A minibinder for a Marinobacter plasmid stabilization protein

The surface this binder covers, on a plasmid stabilization system protein from Marinobacter, is made of helices and a short stretch of strand, with nonpolar side chains set among polar and charged ones. The 77-residue minibinder lays its first helix across the helical part, and the loop that follows meets the strand.

The target sequence: MHPLWKVEFSQKASSDFDDIILHTAENFGQHQAERYSRLIANCIKELSEYGPLHPLARNRPELIACAQSMRIQRQGQRAKHIVFFTAVTAPTTQKILILRLLHESMDFGEHL

The starting binder: MSEKEIFVLKLKIGLYVALGAYVGKKFVKLFMRYTDATEEERKRLRELMEEYERSGDKDEVSERILAVLRKVLRREQ

Co-folded model of the target and the binder:
């Protein structure tokens, strides 16, 4: 299945990814960082295929209007990071804008 | 750029290619600076980035940018 929604990363989300990968490589090794990168990619790819109605997506209007979140996981095995995103419809395309990739322990309101 | 930063850059390229994601101008410039892209590939990327800025069909141009990035990434592995 090819994606129905085009993905774009905000500058902050791009930096979040860098921080996550660097931290993972430093604490668990490069192989683990590569695996985690693929997990993040697979989850976001799934989001792009389902769009904002993805069954694991949750509305987060208390944080930002039109924002949604989805936890990174594989087959029910939950990872520690959460994707924050918004769906944007333009005349010629559908886009998922990735706002942040935050660790579950963070105060989401302070980082959004 | 340190070895760690290059490692992270390569994984981010892989992420963007895997997702077919939009790529920003700053990201493409870093890619051209820190990878073994050929002069022909660099010229192609510059042309595509200018076309991307003017295009009404950014999806199609974005796909062509990603194709070049994928080619360089595979060669460096």
């Amino acid at each position: 299945m090819h994606p129905l929604w085009k993905v774009e990363f905000s500058q902050k989300a791009s930096s979040d990814f860098d921080d996550i990968i660097l931290h993972t490589a430093e604490n668990f090794g490069q192989h683990q960082a590569e695996r985690y990168s693929r997990l993040i990619a697979n989850c976001i790819k799934e989001l792009s295929e389902y769009g904002p109605l993805h069954p694991l997506a949750r509305n987060r209007p208390e944080l930002i209007a039109c924002a949604q979140s989805m936890r990174i996981q594989r087959q029910g095995q939950r990872a520690k990071h959460i994707v924050f995103f918004t769906a944007v419809t333009a005349p010629t395309t559908q886009k998922i804008l990735i706002l942040r990739l935050l660790h579950e322990s963070m105060d989401f309101g302070e980082h959004l | 750029m340190s070895e760690k930063e290059i490692f992270v850059l390569k994984l981010k390229i892989g992420l963007y290619v895997a997702l077919g994601a939009y790529v920003g101008k700053k990201f493409v410039k870093l890619f051209m600076r820190y990878t073994d892209a050929t002069e022909e590939e660099r010229k192609r990327l510059r042309e595509l980035m200018e076309e991307y800025e003017r295009s009404g069909d950014k999806d199609e141009v974005s796909e062509r940018i990603l194709a070049v990035l994928r080619k360089v990434l595979r060669r460096e592995q």

All structures and outcomes here are computed predictions, plausible but untested by experiment. Each variant makes one or more substitutions in the running best binder, initially the starting design, and is compared with it.

1. What does p.Lys12Asn do? Lys12, in the binder's first helix, forms a salt bridge with target Asp18, hydrogen-bonds to target Ser14 and rests against target Phe17. The variant ranks far worse. Asparagine still meets Phe17 and hydrogen-bonds to Asp18, but the charge pair and the Ser14 bond are gone, which probably accounts for the drop.

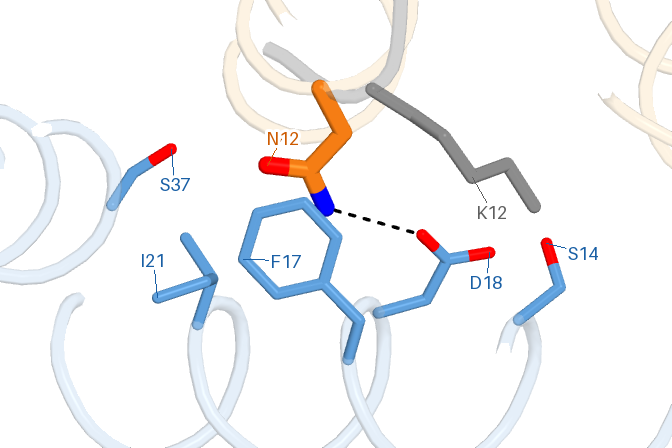
The p.Lys12Asn site, with the old side chain in gray, the new one in orange and target residues, including Ser14, Phe17 and Asp18, in blue. These views use one predicted model apiece and draw its polar contacts as dashes; the text follows the consensus of the predictions, so the two can differ.

2. How does p.Leu11Phe fare next door? The binder's Leu11 lies against target Ala33 and Glu34. The calculation strongly disfavors the change. The ring also reaches target Phe17 and Ile21, while binder Phe7 loses touch with Ala33 and Glu34, so the rigid bulk may be displacing its neighbor.

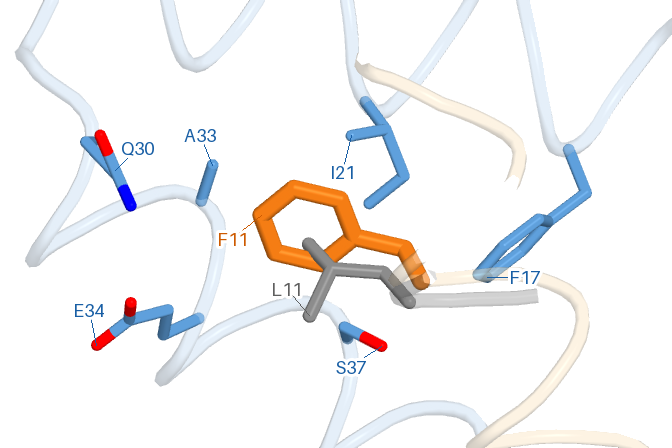
The p.Leu11Phe site among target Phe17, Ile21, Ala33 and Glu34.

3. What happens with p.Lys12Asn + p.Arg74Glu? Binder Lys12 engages target Ser14, Phe17 and Asp18, whereas Arg74, in the binder's fourth helix, has no lasting contact with the target. The pair underperforms badly in silico. No reliable bound arrangement emerges, so new contacts cannot be described. Removing the lysine could be explanation enough, given the first variant.

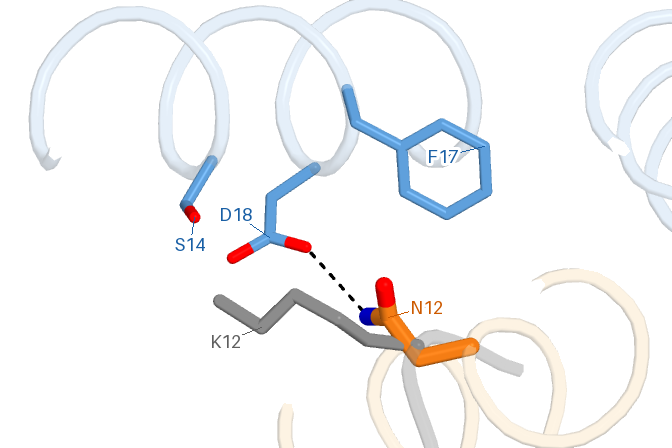
The p.Lys12Asn site beside target Ser14, Phe17 and Asp18.

4. Does p.Thr35Ser matter? Thr35 sits in a binder loop and makes no consistent contact with the target. The variant ranks better and becomes the running best. Serine stays off the target too, and some packing by binder Leu19, Ala21 and Tyr22 disappears. The contacts do not explain the gain.

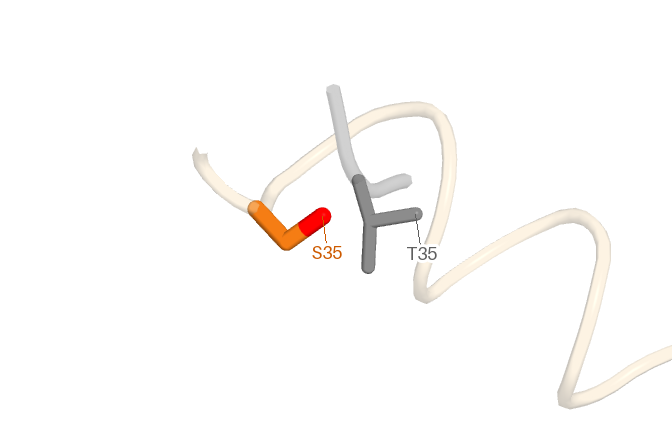
The p.Thr35Ser site, with no target residue near enough to draw.

5. What about p.Tyr22Pro, in the loop after the first helix? Binder Tyr22 lies along the target strand in the starting design, but has no stable contact in the running best. Proline is favored by the calculation and is carried forward. It rests on target Glu8, and binder Ala21 regains target Val7. Proline restricts the backbone, and may hold the loop in a shape that suits the strand.

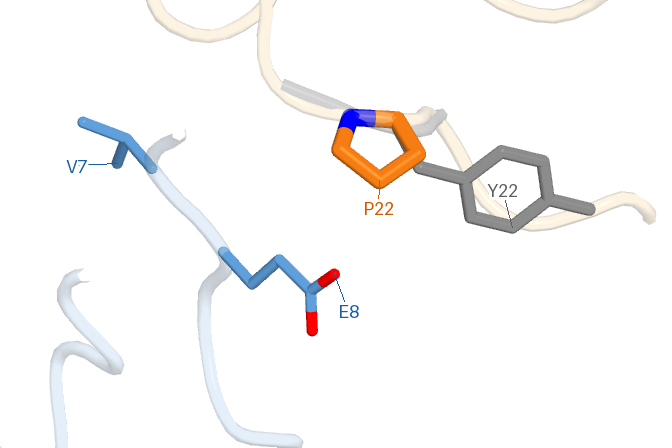
The p.Tyr22Pro site next to target Val7 and Glu8.

6. How does p.Leu11Met compare? Binder Leu11 now leans on target Glu34. The two designs rank about level, and leucine stays. Methionine keeps that contact and extends to target Phe17 and Ile21. Its flexible, nonpolar chain can presumably adapt to the site in a way a ring cannot.

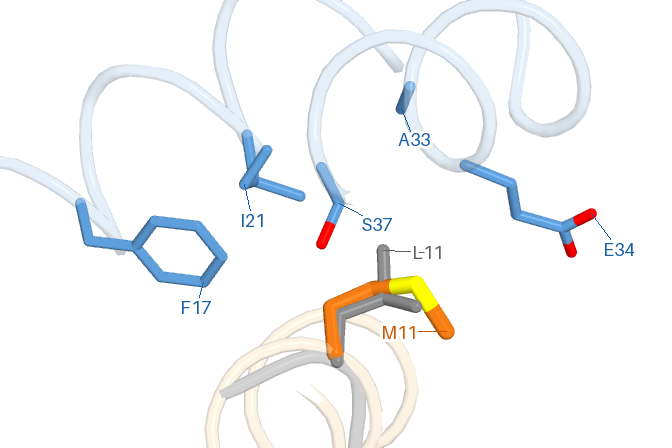
The p.Leu11Met site with target Phe17, Ile21 and Glu34.

7. What comes of p.Lys4Tyr + p.Val8Lys? Early in the binder's first helix, Lys4 forms a salt bridge with target Glu26, Val8 touches target Asp18, and both meet target Leu22. This variant ranks worse. The tyrosine lies against target Leu22 and Ala25, and the new lysine against target Ile21 and Leu22. Losing the salt bridge or placing a charge on nonpolar side chains could each be responsible.

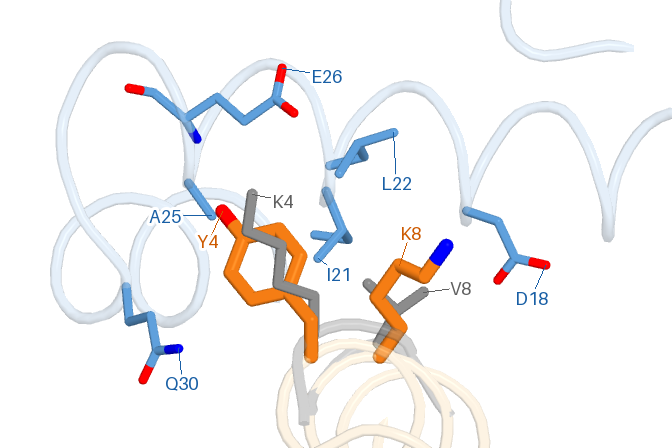
The p.Lys4Tyr + p.Val8Lys sites facing target Asp18, Ile21, Leu22, Ala25 and Glu26.

8. What is the effect of p.Ala18Ile? Ala18, late in the binder's first helix, only grazes target Lys45. The ranking is essentially unchanged, so alanine remains. Isoleucine settles against target Ala41, which suggests that there is room here but little reward for filling it.

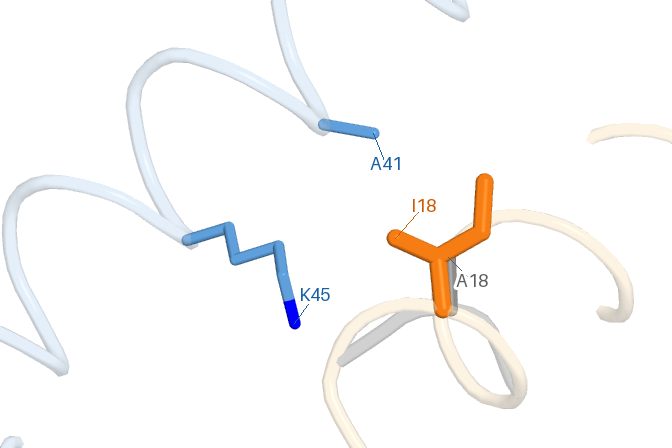
The p.Ala18Ile site near target Ala41 and Lys45.

9. What if p.Tyr16Phe removes a hydroxyl from the first helix? Binder Tyr16 packs against target Phe9 and hydrogen-bonds to target Ser14. The calculation shows no real preference, and tyrosine is retained. Phenylalanine keeps the Phe9 contact without the hydrogen bond, so the hydroxyl appears dispensable.

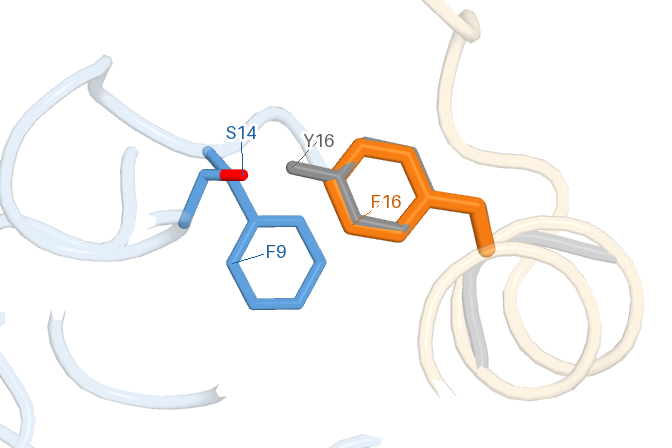
The p.Tyr16Phe site with target Phe9 and Ser14.

10. How does the end of that helix respond to p.Leu19Phe? Binder Leu19 nestles among target Phe9, Ile44 and Lys45. The variant is heavily disfavored by the calculation. Phenylalanine adds target Val7 and Ala41 to those partners, but binder Ala21 loses Val7. The ring may crowd the spot where the loop meets the strand.

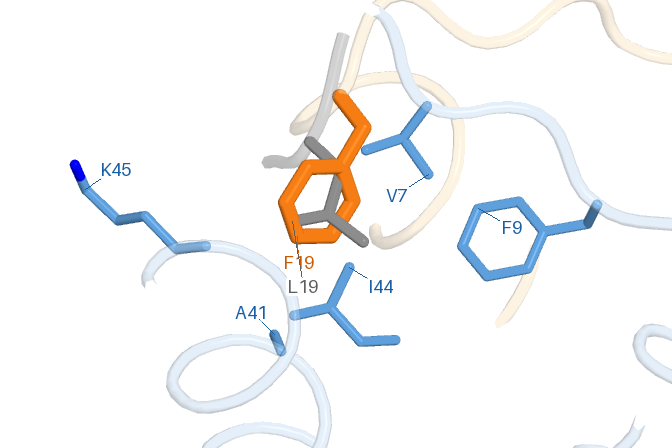
The p.Leu19Phe site among target Val7, Phe9, Ala41, Ile44 and Lys45.

11. Does p.Val8Ile shift the ranking? Binder Val8 sits against target Asp18 and Leu22. The variant performs about the same in silico and is not kept. Isoleucine touches the same residues, as might be expected of a similar branched, nonpolar side chain.

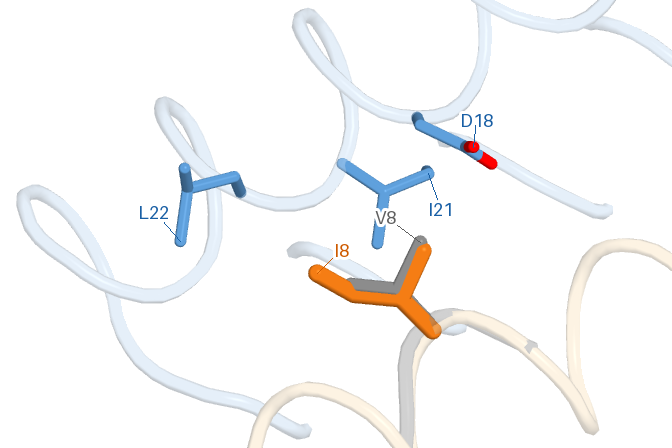
The p.Val8Ile site beside target Asp18, Ile21 and Leu22.

12. Where does p.Leu19Thr land? The binder's leucine contacts target Phe9, Ile44 and Lys45. The result is roughly a tie, leaving the running best as it is. Threonine holds on to Phe9 and Ile44 and trades Lys45 for target Val7. This site seems to accept a smaller, partly polar residue much more readily than a bulkier one.

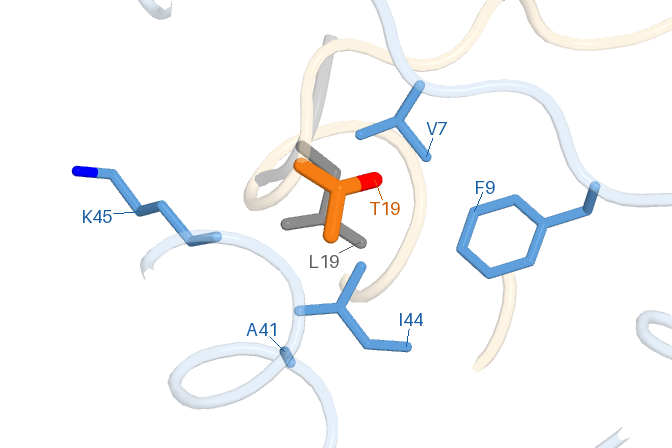
The p.Leu19Thr site with target Val7, Phe9 and Ile44.

13. What does p.Lys12Asn + p.Gly24Pro bring? Binder Lys12 still pairs with target Asp18 and contacts target Ser14 and Phe17, while Gly24, in a binder loop, has no regular partner on the target. The variant outperforms the running best in silico and replaces it. Asn12 packs against Phe17 and Asp18 and hydrogen-bonds to the latter, Pro24 just brushes Ser14, and binder Val8 and Leu11 pick up target Ile21. The same asparagine is very costly in the starting design, so context evidently matters. A stiffer loop may let the helix settle differently, but Ser35 and Pro22 are also in the binder by now, and neither new substitution can be credited alone.

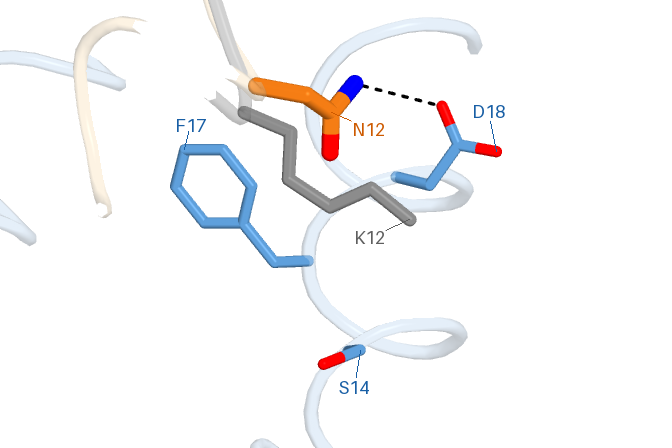
The p.Lys12Asn site facing target Ser14, Phe17 and Asp18.

14. How does p.Leu15Tyr + p.Tyr16Ala play out? In the binder's first helix, Leu15 touches target Phe9, Phe17 and Ala41, and Tyr16 meets target Phe9 and Ser14. The pair ranks far worse. The new tyrosine lies against target Ser37, Arg38 and Ala41, and the alanine finds no lasting contact. Leaving the target's aromatic rings is the likely cost, though each substitution's share is unknown.

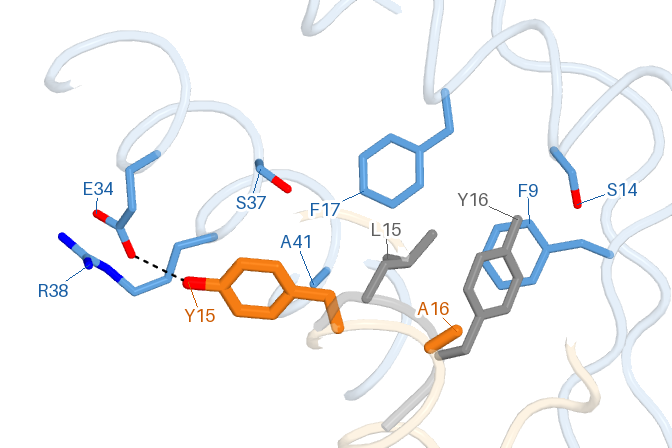
The p.Leu15Tyr + p.Tyr16Ala sites with target Phe9, Ser14, Phe17, Ser37, Arg38 and Ala41.

15. What does the calculation make of p.Leu19Trp? Binder Leu19 is still seated on target Phe9, Ile44 and Lys45. Tryptophan is strongly disfavored. It contacts target Phe9, Phe17, Ala41 and Ile44 and hydrogen-bonds to the Ala41 backbone, yet binder Lys4 and Leu11 lose some of their packing. As with phenylalanine, a large ring here seems to disturb the fit elsewhere.

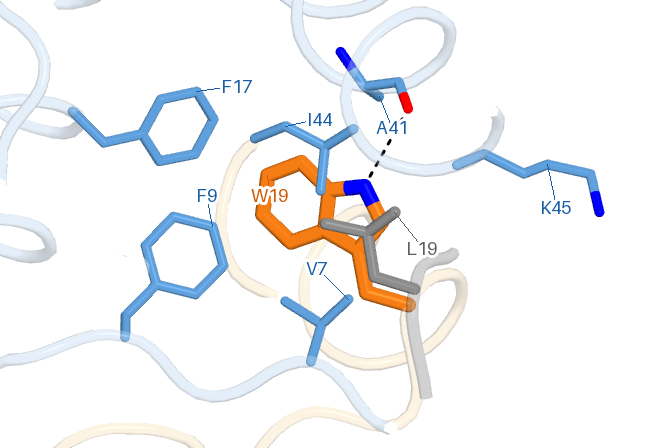
The p.Leu19Trp site among target Phe9, Phe17, Ala41 and Ile44.

16. And p.Ala18Ser? The binder's Ala18 makes only glancing contact with target Lys45. The variant ranks about equal, and alanine stays. Serine skims target Ala41 and Lys45, consistent with a peripheral position that is indifferent to modest changes in size or polarity.

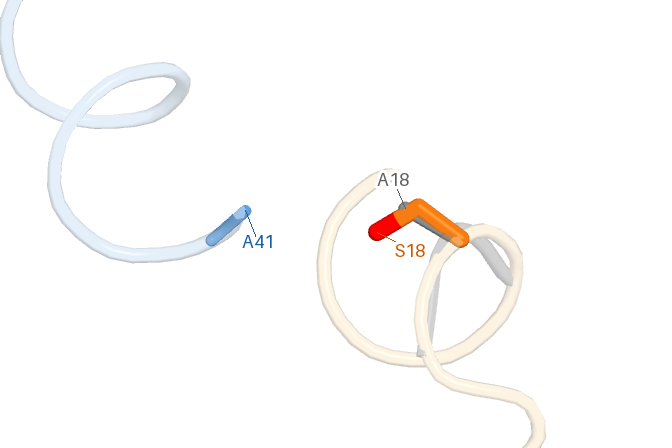
The p.Ala18Ser site near target Ala41.

17. What follows from p.Phe7Gly + p.Phe27Arg? Phe7, in the binder's first helix, rests on target Gln30, and Phe27, in its second, on target Asp18. The combination underperforms in silico. Glycine loses hold of the target, while arginine forms a salt bridge with Asp18 and a hydrogen bond to target Ser14. These polar gains may not repay the lost rings and glycine's tendency to loosen a helix, but the effects cannot be separated.

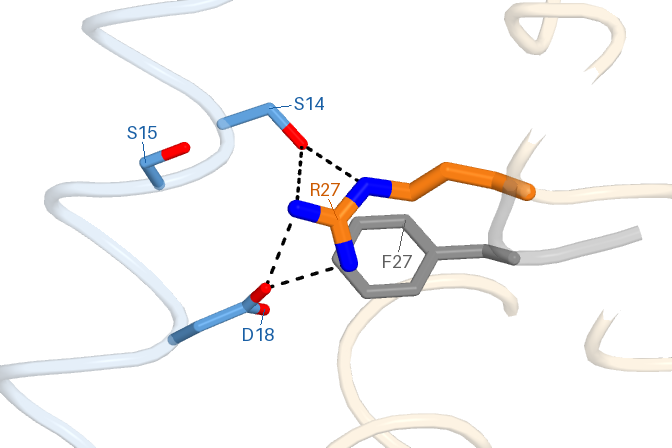
The p.Phe27Arg site beside target Ser14, Ser15 and Asp18.

18. How does p.Leu11Tyr + p.Asn12Tyr do? Binder Leu11 now touches target Ile21, Ala33, Glu34 and Ser37, and binder Asn12 meets target Phe17 and Asp18. The variant ranks far worse. The binder cannot be placed on the target with any confidence, so crowding by the adjacent rings is only a guess at the cause.

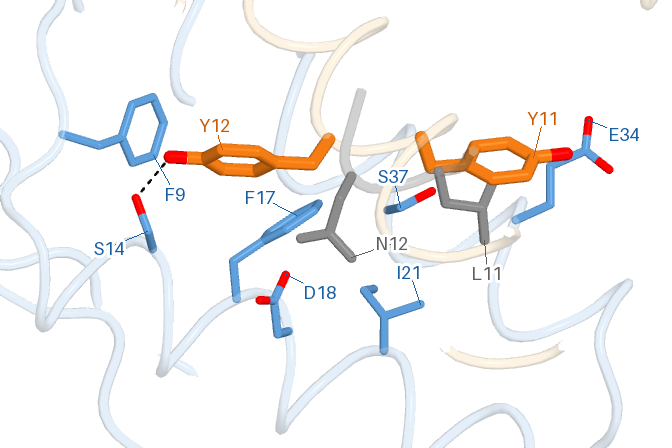
The p.Leu11Tyr + p.Asn12Tyr sites with target Phe17, Asp18, Ile21, Glu34 and Ser37.

19. What does p.Leu11Phe do in the present background? The binder's leucine again starts against target Ile21, Ala33, Glu34 and Ser37. The variant underperforms by a wide margin in silico. This time the ring lies on target Glu34, Ser37 and Arg38, while binder Asn12 stops packing against target Asp18 and binder Leu15 leaves target Phe9. In both backgrounds, the ring appears to fit only at its neighbors' expense.

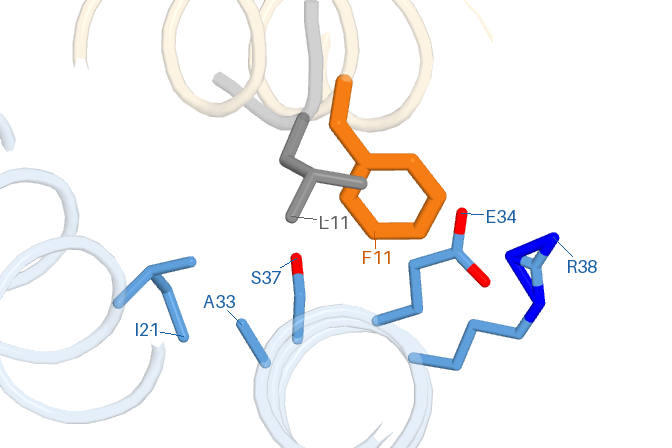
The p.Leu11Phe site near target Ile21, Ala33, Glu34, Ser37 and Arg38.

The best design overall is variant 13, which carries p.Lys12Asn + p.Tyr22Pro + p.Gly24Pro + p.Thr35Ser. It ranks far better than the start, and its interface is predicted with confidence.

Its sequence: MSEKEIFVLKLNIGLYVALGAPVPKKFVKLFMRYSDATEEERKRLRELMEEYERSGDKDEVSERILAVLRKVLRREQ

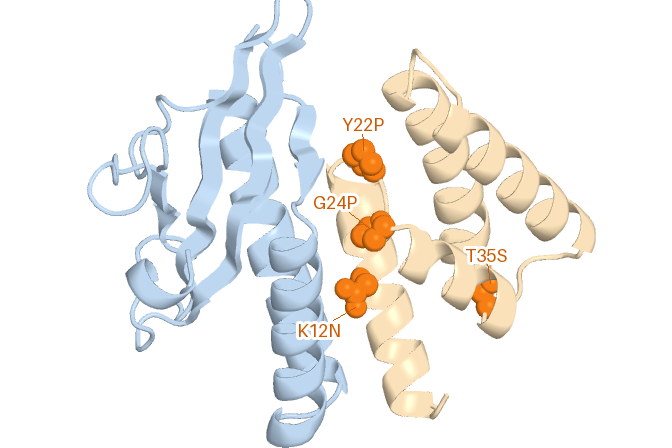
The whole final complex, with the target in pale blue, the binder in pale orange and the side chains that differ from the start as orange spheres.

For this target, the predictions favor a helix with a closely fitted nonpolar face. Binder Leu11, Leu15, Tyr16 and Leu19 form its core, covering target Phe9, Phe17, Ile21, Ala41 and Ile44. Position 11 suits leucine or methionine, position 16 tyrosine or phenylalanine, and position 19 leucine or threonine. Toward the edges, position 8 takes valine or isoleucine, and position 18 is permissive.

Around that core, the favored designs offer target Asp18 a polar partner at binder position 12: lysine in the starting context, or asparagine alongside the loop substitutions. Those are prolines at 22 and 24, which may steady the loop beside the target strand, and a serine at 35 whose benefit is unexplained. Target Lys6 is held by the backbone of binder Gly20 and a salt bridge from binder Glu63.

The predictions most clearly disfavor aromatic rings at binder positions 11 and 19, even when they reach new target residues. They also go against the paired changes tried at 15 and 16, at 4 and 8, and at 7 and 27, each of which gives up existing packing or a charge pair.